Designing a minibinder against bacterial ribosomal protein uS8

Target, small ribosomal subunit protein uS8: MENSIIDLVIRIKNGYMAKKEIIESPHSKYKEAILKKLMNLKFIESYSVKGKIKKNIIINLSYEEGNPAITDVKIFSKPGMRLYISYKNLKPVLSGFGYSVLSTSKGIMTDREAKKAKLGGELLFSFW

Starting binder: QEPYSPEELEDNFEDMLEDAAEERAAGDSVSDIREDFEGFVESSPIYRRFLPRLREELAKLEQ

Folding the sequences together gives this model.
């Protein structure tokens, strides 16, 4: 589960660093939940699912005047080291310009959503 | 860096226990809380040794 998410996040980072318009990742519903959050926050332009048996997610990266929507990411949860964080210990990323993404009992949430809901969870990654 | 000092991991686990107690106080059932927190701890190697303590503390919330 975490390995799949780490792979997705790294592909997005590398895609932006290489100035790609489109990247791909093997499909999972967990990845879709994360991509939906990123799309709603305007950190990717869109995504779509293609294939029937071996599905892939096609991700359209977002640029503003040539600038990537995501500058960098920091991964927290790794194989063998899934990190819990209480909502009380969530700190703004880049003084509020970035986000952290958590897996909570009520689904994938940003740090702001988790703080409002008073829910801790697994800290997956941060981006900005 | 080292993933956690023993002290940092202990503090992190205590924060987890506080969150569980707050969820109980907010009206969540102990059954749901147990499923969520025990499931996470069982599935995570760095926390798995805390499972007996977690079970003990969650039993207190049933009071």
């Amino acid at each position: 589960m975490e390995n799949s998410i780490i792979d997705l996040v790294i592909r997005i980072k590398n895609g932006y660093m290489a100035k790609k318009e489109i990247i791909e990742s093997p499909h999972s519903k967990y990845k879709e939940a994360i991509l939906k959050k990123l799309m709603n926050l305007k950190f990717i332009e869109s995504y779509s699912v293609k294939g029937k048996i071996k599905k892939n997610i096609i991700i359209n990266l977002s640029y503003e005047e040539g600038n990537p929507a995501i500058t960098d990411v920091k991964i927290f949860s790794k194989p063998g080291m899934r990190l819990y964080i209480s909502y009380k210990n969530l700190k703004p990323v880049l003084s509020g310009f970035g986000y952290s993404v958590l897996s909570t009992s009520k689904g994938i949430m940003t740090d702001r959503e988790a703080k409002k809901a008073k829910l801790g969870g697994e800290l997956l990654f941060s981006f900005w | 860096q080292e993933p956690y000092s023993p002290e940092e991991l202990e503090d992190n686990f205590e924060d987890m226990l506080e969150d569980a107690a707050e969820e109980r106080a907010a009206g969540d059932s102990v059954s749901d809380i147990r499923e969520d927190f025990e499931g996470f701890v069982e599935s995570s190697p760095i926390y798995r040794r805390f499972l007996p303590r977690l079970r003990e503390e969650l039993a207190k919330l049933e009071q």

The site spans target residues P79 to N89, S103 to K106 and L119 to E122, mostly strands and loops, with Y87 to N89 in a helix. All structures and binding outcomes here are computer predictions, not measurements. Each round applies its swaps to the working design, the best binder so far. Initially this is the starting binder, which cannot be placed reliably on the target.

1. Problem: Judge the S44->Q variant: does binding to the target drop? Solution: Yes, predicted binding drops. This binder loop position gains a longer polar side chain, but neither version has a dependable pose, so contacts cannot explain the loss.

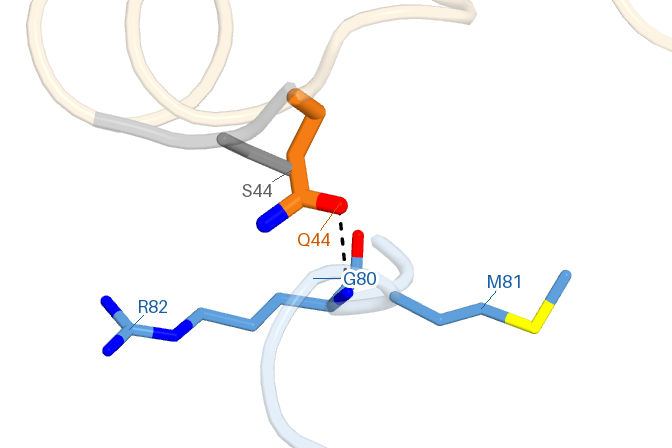
S44->Q near target G80, M81 and R82, with the old side chain gray, the new one orange and target residues blue. Here and below, any dashes link polar atoms that lie close in one sampled model; only those that persist from model to model count as bonds in the text.

2. Problem: Does S31->A make the binder–target association less stable? Solution: No, predicted stability is about the same. The swap removes a hydroxyl from binder helix 2, and the alanine makes no lasting contact with the target. It is not kept.

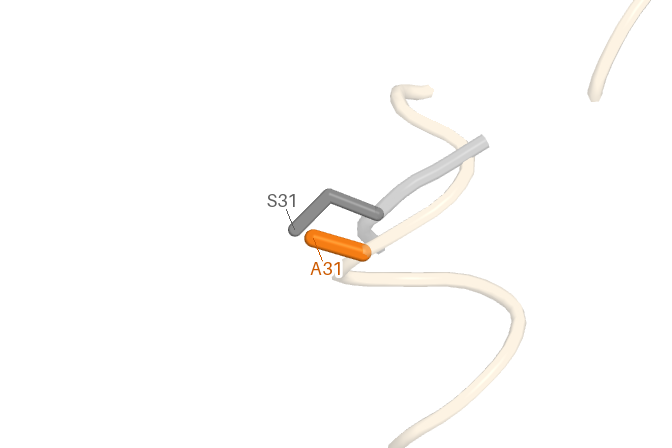
S31->A, with no target residue near enough to draw.

3. Problem: Identify the impact of D19->E on binding strength. Solution: Predicted strength decreases. The acid in binder helix 1 keeps its charge and grows by one carbon, so length may matter, though neither pose is certain enough to show why.

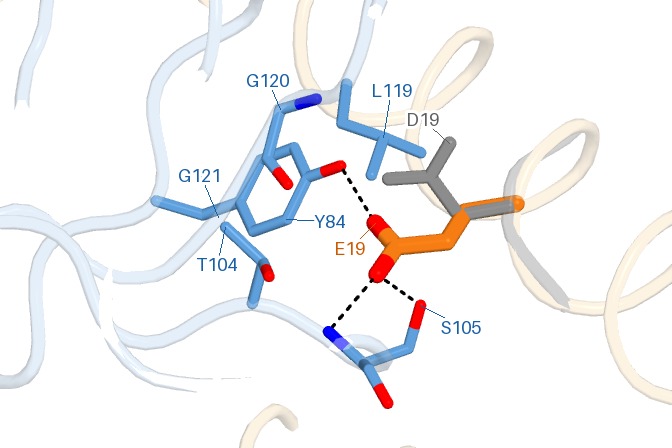
D19->E near target Y84, S105 and L119, with the old binder laid onto the new pose.

4. Problem: Judge the E22->Q variant: does binding drop? Solution: Yes, computed binding drops. An amide of similar size replaces an acid in binder helix 1, with no trustworthy pose to interpret. The starting binder remains the working design.

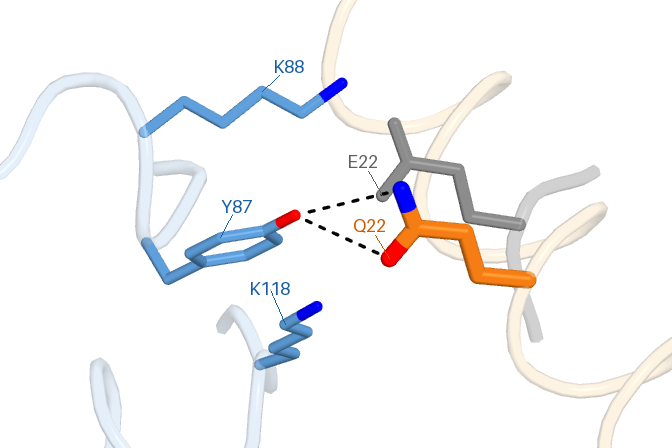
E22->Q near target Y87, K88 and K118.

5. Problem: Does E22->D + E35->K make the association less stable? Solution: No, the modelled association becomes far more stable, and a credible pose emerges. Binder D22 hydrogen-bonds to target Y87 and forms a salt bridge with target K88, while K35 in binder helix 2 has no regular target partner. The shorter acid plausibly fits this spot, but the round does not separate the swaps. Both enter the working design.

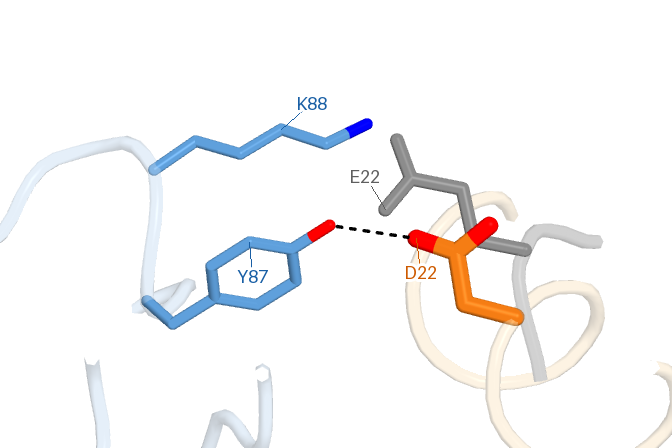
E22->D beside target Y87 and K88.

6. Problem: Identify the impact of F40->Q on binding strength. Solution: Predicted strength decreases sharply. F40 in binder helix 2 lies against target R82, Y84 and E122, whereas glutamine leaves the pose uncertain. A flexible amide probably cannot replace the ring's broad nonpolar face.

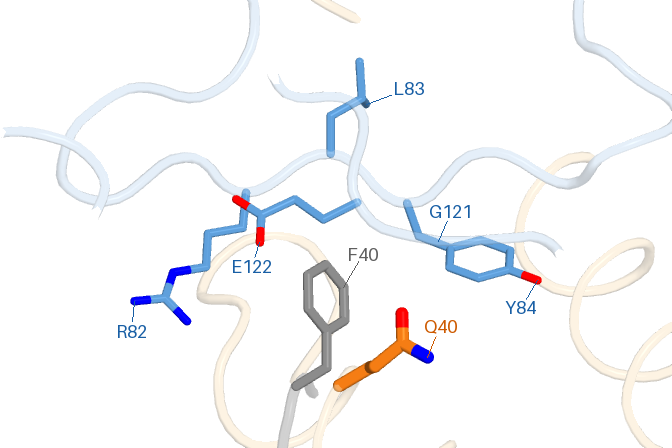
F40->Q among target R82, L83, Y84 and E122.

7. Problem: Judge the I46->M variant: does binding drop? Solution: No, predicted binding climbs. In binder helix 3, isoleucine rests on target M81, while methionine meets target L83 instead. Its unbranched, flexible chain may reach that hydrophobic strand residue more easily. The swap is kept.

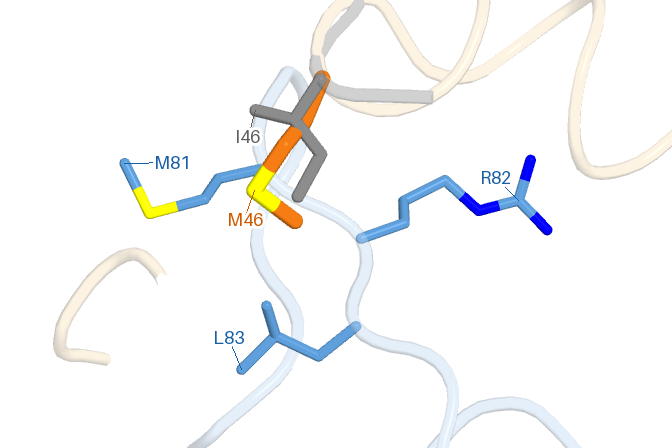
I46->M beside target M81, R82 and L83.

8. Problem: Does D15->Q + A20->I make the association less stable? Solution: Yes, it is predicted to be far less stable, with no clear pose. Beforehand, D15 in binder helix 1 touches target S86 and hydrogen-bonds to target N89, while binder A20 has no consistent target contact. Either the altered acid or the extra bulk at position 20 could be responsible.

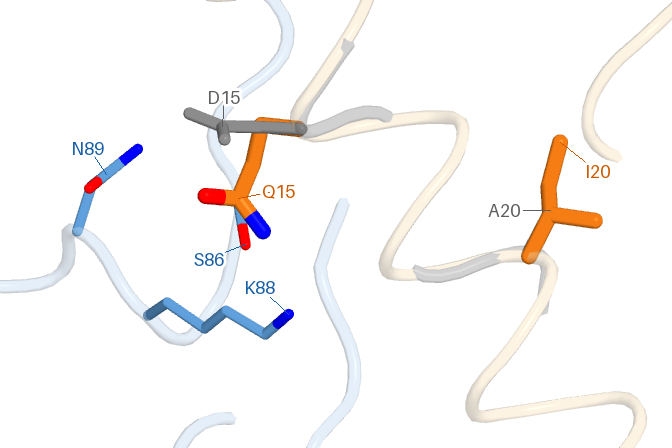
D15->Q + A20->I laid onto the earlier design's pose, with target S86, K88 and N89.

9. Problem: Identify the impact of Q1->E + D22->E on binding strength. Solution: Computed strength decreases greatly, and the placement becomes doubtful. Binder Q1 only grazes target M81, whereas binder D22 engages target Y87 and K88. Together with round 5, this suggests that the shorter acid matters, although neither round changes it alone.

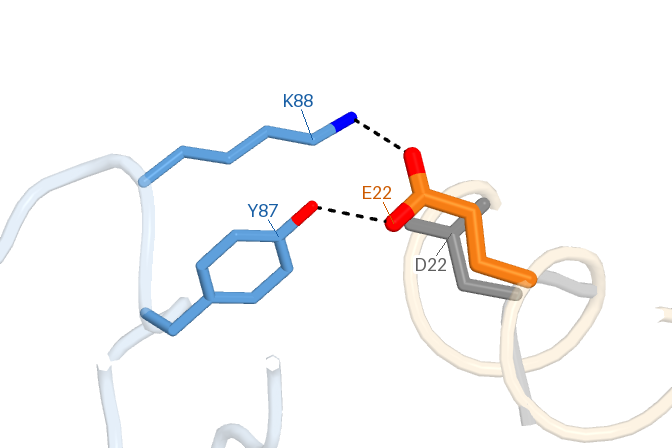
D22->E beside target Y87 and K88.

10. Problem: Judge the E23->Y variant: does binding drop? Solution: Yes, predicted binding drops steeply. E23 in binder helix 1 leans on target L119, and with tyrosine no reliable pose remains. The ring may be too bulky, or the negative charge may be needed.

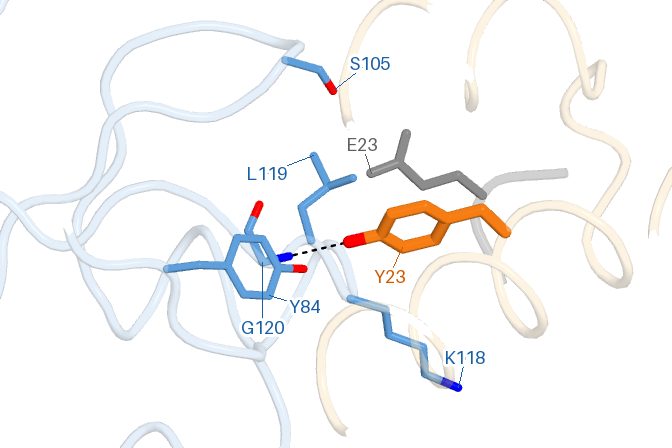
E23->Y near target Y84, S105 and L119.

11. Problem: Does F37->Y make the association less stable? Solution: Yes, the modelled association becomes less stable. The ring in binder helix 2 still contacts target Y84 and even adds a hydrogen bond to it, so the contacts do not explain the decline. Perhaps stripping water from the hydroxyl costs more than the bond returns.

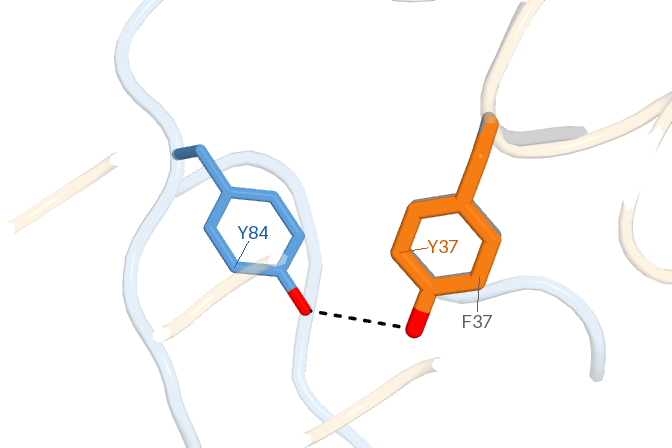
F37->Y beside target Y84.

12. Problem: Identify the impact of D19->L on binding strength. Solution: Predicted strength falls a long way, and the pose is no longer secure. Binder D19 hydrogen-bonds to target Y84 and S86 and nestles against them and target Y87. Leucine's side chain cannot make such bonds. Since glutamate also loses ground in round 3, the position seems to need a short acid.

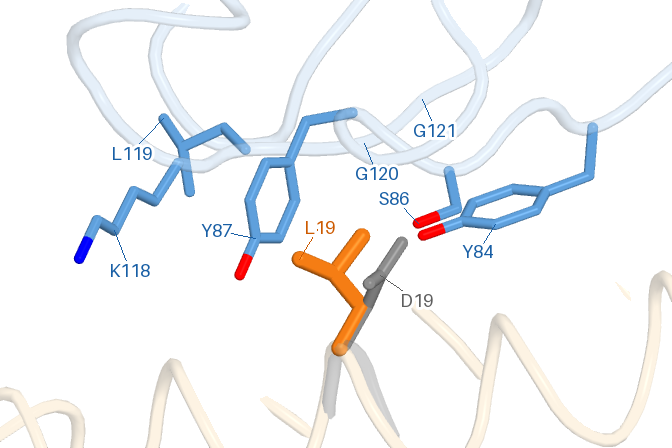
D19->L laid onto the earlier design's pose, near target Y84, S86 and Y87.

13. Problem: Judge the N12->I variant: does binding drop? Solution: Yes, computed binding drops heavily. N12 in binder helix 1 hydrogen-bonds to the backbone of target Y84, while isoleucine merely rests against that residue. Binder Y4 also loses its bond to that backbone, binder M46 leaves target L83, and binder Y47 trades packing against target Y84 for a bond to the backbone of target R82. The asparagine may keep the binder aligned along the strand.

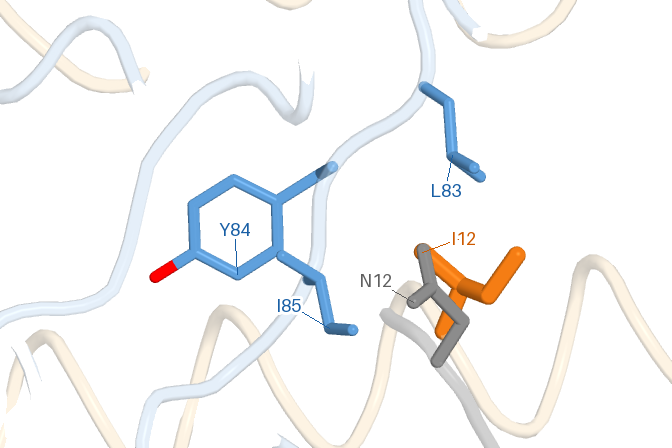
N12->I beside target L83, Y84 and I85.

14. Problem: Does P3->N make the association less stable? Solution: Yes, predicted stability declines. Proline in the binder's opening loop sits against target M81, which asparagine only brushes, and binder D15 stops touching target S86. A rigid nonpolar ring probably suits the methionine better.

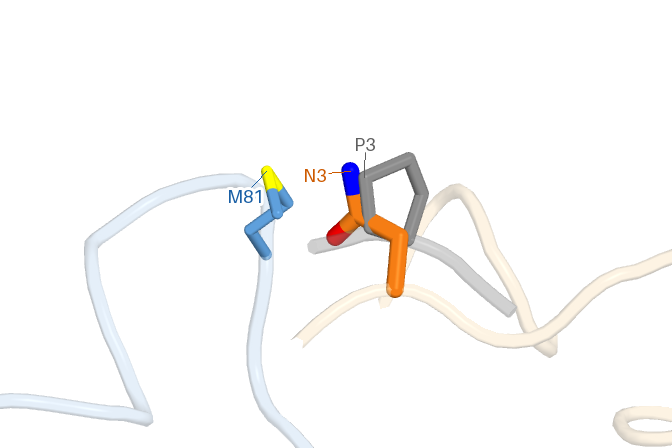
P3->N beside target M81.

15. Problem: Identify the impact of E23->K on binding strength. Solution: Expected strength decreases sharply. Binder E23 contacts target L119, but the lysine variant has no settled placement. Repulsion from nearby target K106 is possible, and loss of the acid would account for the tyrosine result too.

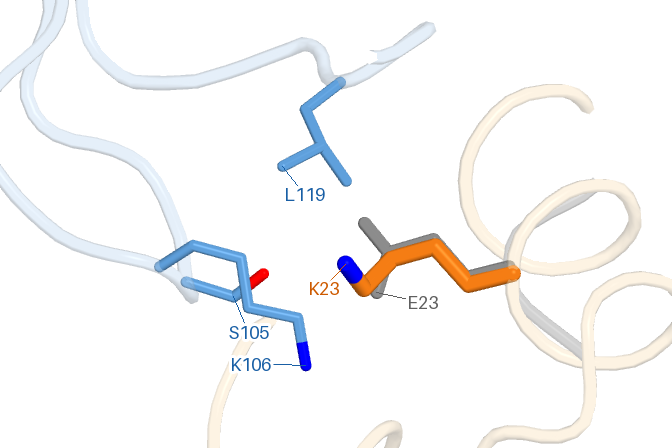
E23->K laid onto the earlier design's pose, near target S105, K106 and L119.

16. Problem: Judge the D36->F variant: does binding drop? Solution: No, predicted binding climbs. Aspartate in binder helix 2 touches only target S105, while phenylalanine spreads across target S103, T104, S105 and G121. The wider coverage apparently outweighs binder P45 parting from target G80 and binder M46 from target L83. The swap joins the working design.

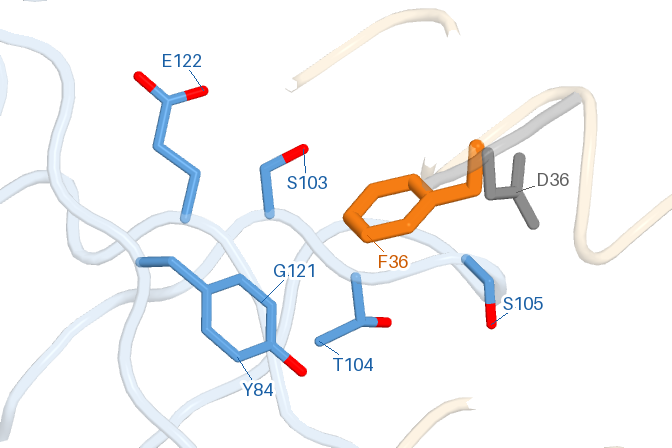
D36->F among target S103, T104, S105 and G121.

17. Problem: Does M16->W make the association less stable? Solution: Yes, the computed association becomes far less stable. M16 in binder helix 1 presses on target Y84, and tryptophan leaves no convincing pose. Its large, rigid rings probably crowd a space that methionine can bend to fit.

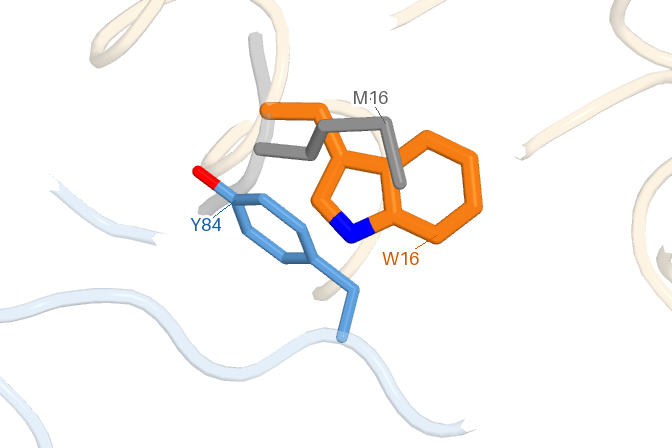
M16->W beside target Y84.

18. Problem: Identify the impact of D15->L on binding strength. Solution: Predicted strength is essentially unaffected. Leucine preserves contact with target S86 but gives up the hydrogen bond to target N89, which therefore looks dispensable. This casts suspicion on A20->I in round 8, without proving it responsible. The working design keeps D15.

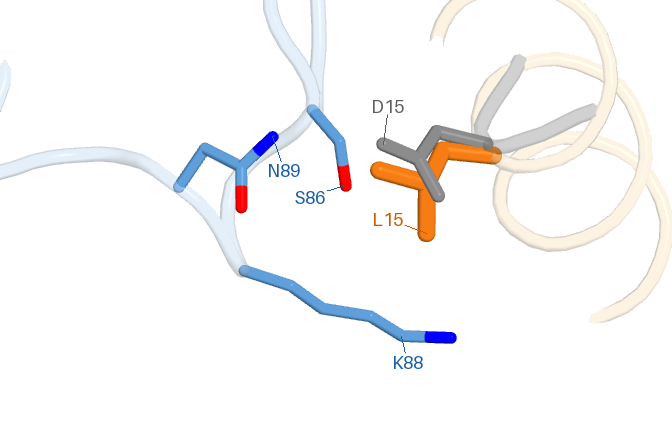
D15->L near target S86, K88 and N89.

19. Problem: Judge the Y47->R variant: does binding drop? Solution: Yes, modelled binding drops steeply. Y47 in binder helix 3 lies against target Y84 and hydrogen-bonds to its backbone, whereas arginine finds no lasting target partner. Binder Y4 also loses its bond to that backbone, although binder P45 regains target G80. Tyrosine's combination of ring and hydroxyl seems to brace this region.

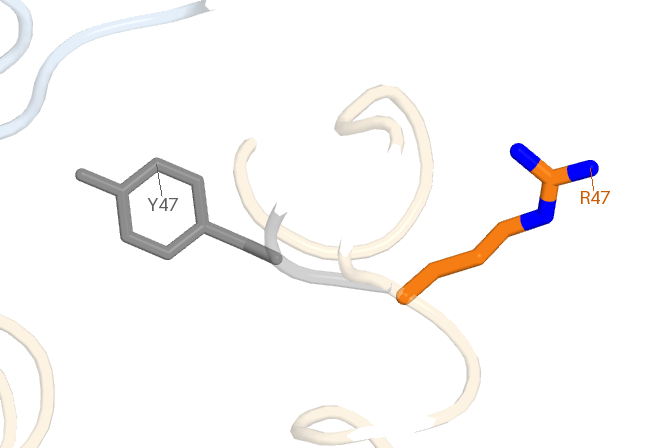
Y47->R, with the old binder laid onto the new pose and no target residue near enough to draw.

The best design overall comes from round 16 and carries E22->D + E35->K + D36->F + I46->M. It is predicted to bind far better than the starting binder, with a confidently modelled interface.

Final binder: QEPYSPEELEDNFEDMLEDAADERAAGDSVSDIRKFFEGFVESSPMYRRFLPRLREELAKLEQ

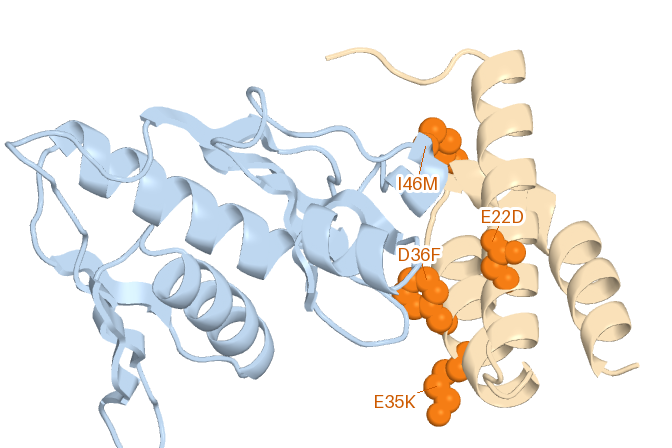
The whole final complex, with the target pale blue, the binder pale orange and side chains that differ from the start as orange spheres.

The predictions favor a binder that surrounds target Y84 with well-fitted nonpolar side chains, here M16, F37 and F40, while binder Y4, N12 and Y47 hydrogen-bond to its backbone. Phenylalanine at binder position 36 extends the packing over target S103 to S105 and G121, and binder P3 suits target M81. Methionine is favored at binder position 46 when introduced, though its target contact does not persist in the final design.

Along binder helix 1, the predictions favor acids: aspartate at 19 for target Y84 and S86, probably aspartate at 22 for target Y87 and K88, and glutamate at 23, which in the final complex touches target L119 and hydrogen-bonds to target S105. Binder E18 and D28 form salt bridges with target K88 and K106, respectively, but neither is tested by a swap. Binder position 15 tolerates leucine. The binder changes to avoid are removing the acids at 19, 22 or 23, lengthening those at 19 or 22, putting tryptophan at 16, making 37 or 40 more polar, and giving up the backbone-bonding side chains at 12 and 47.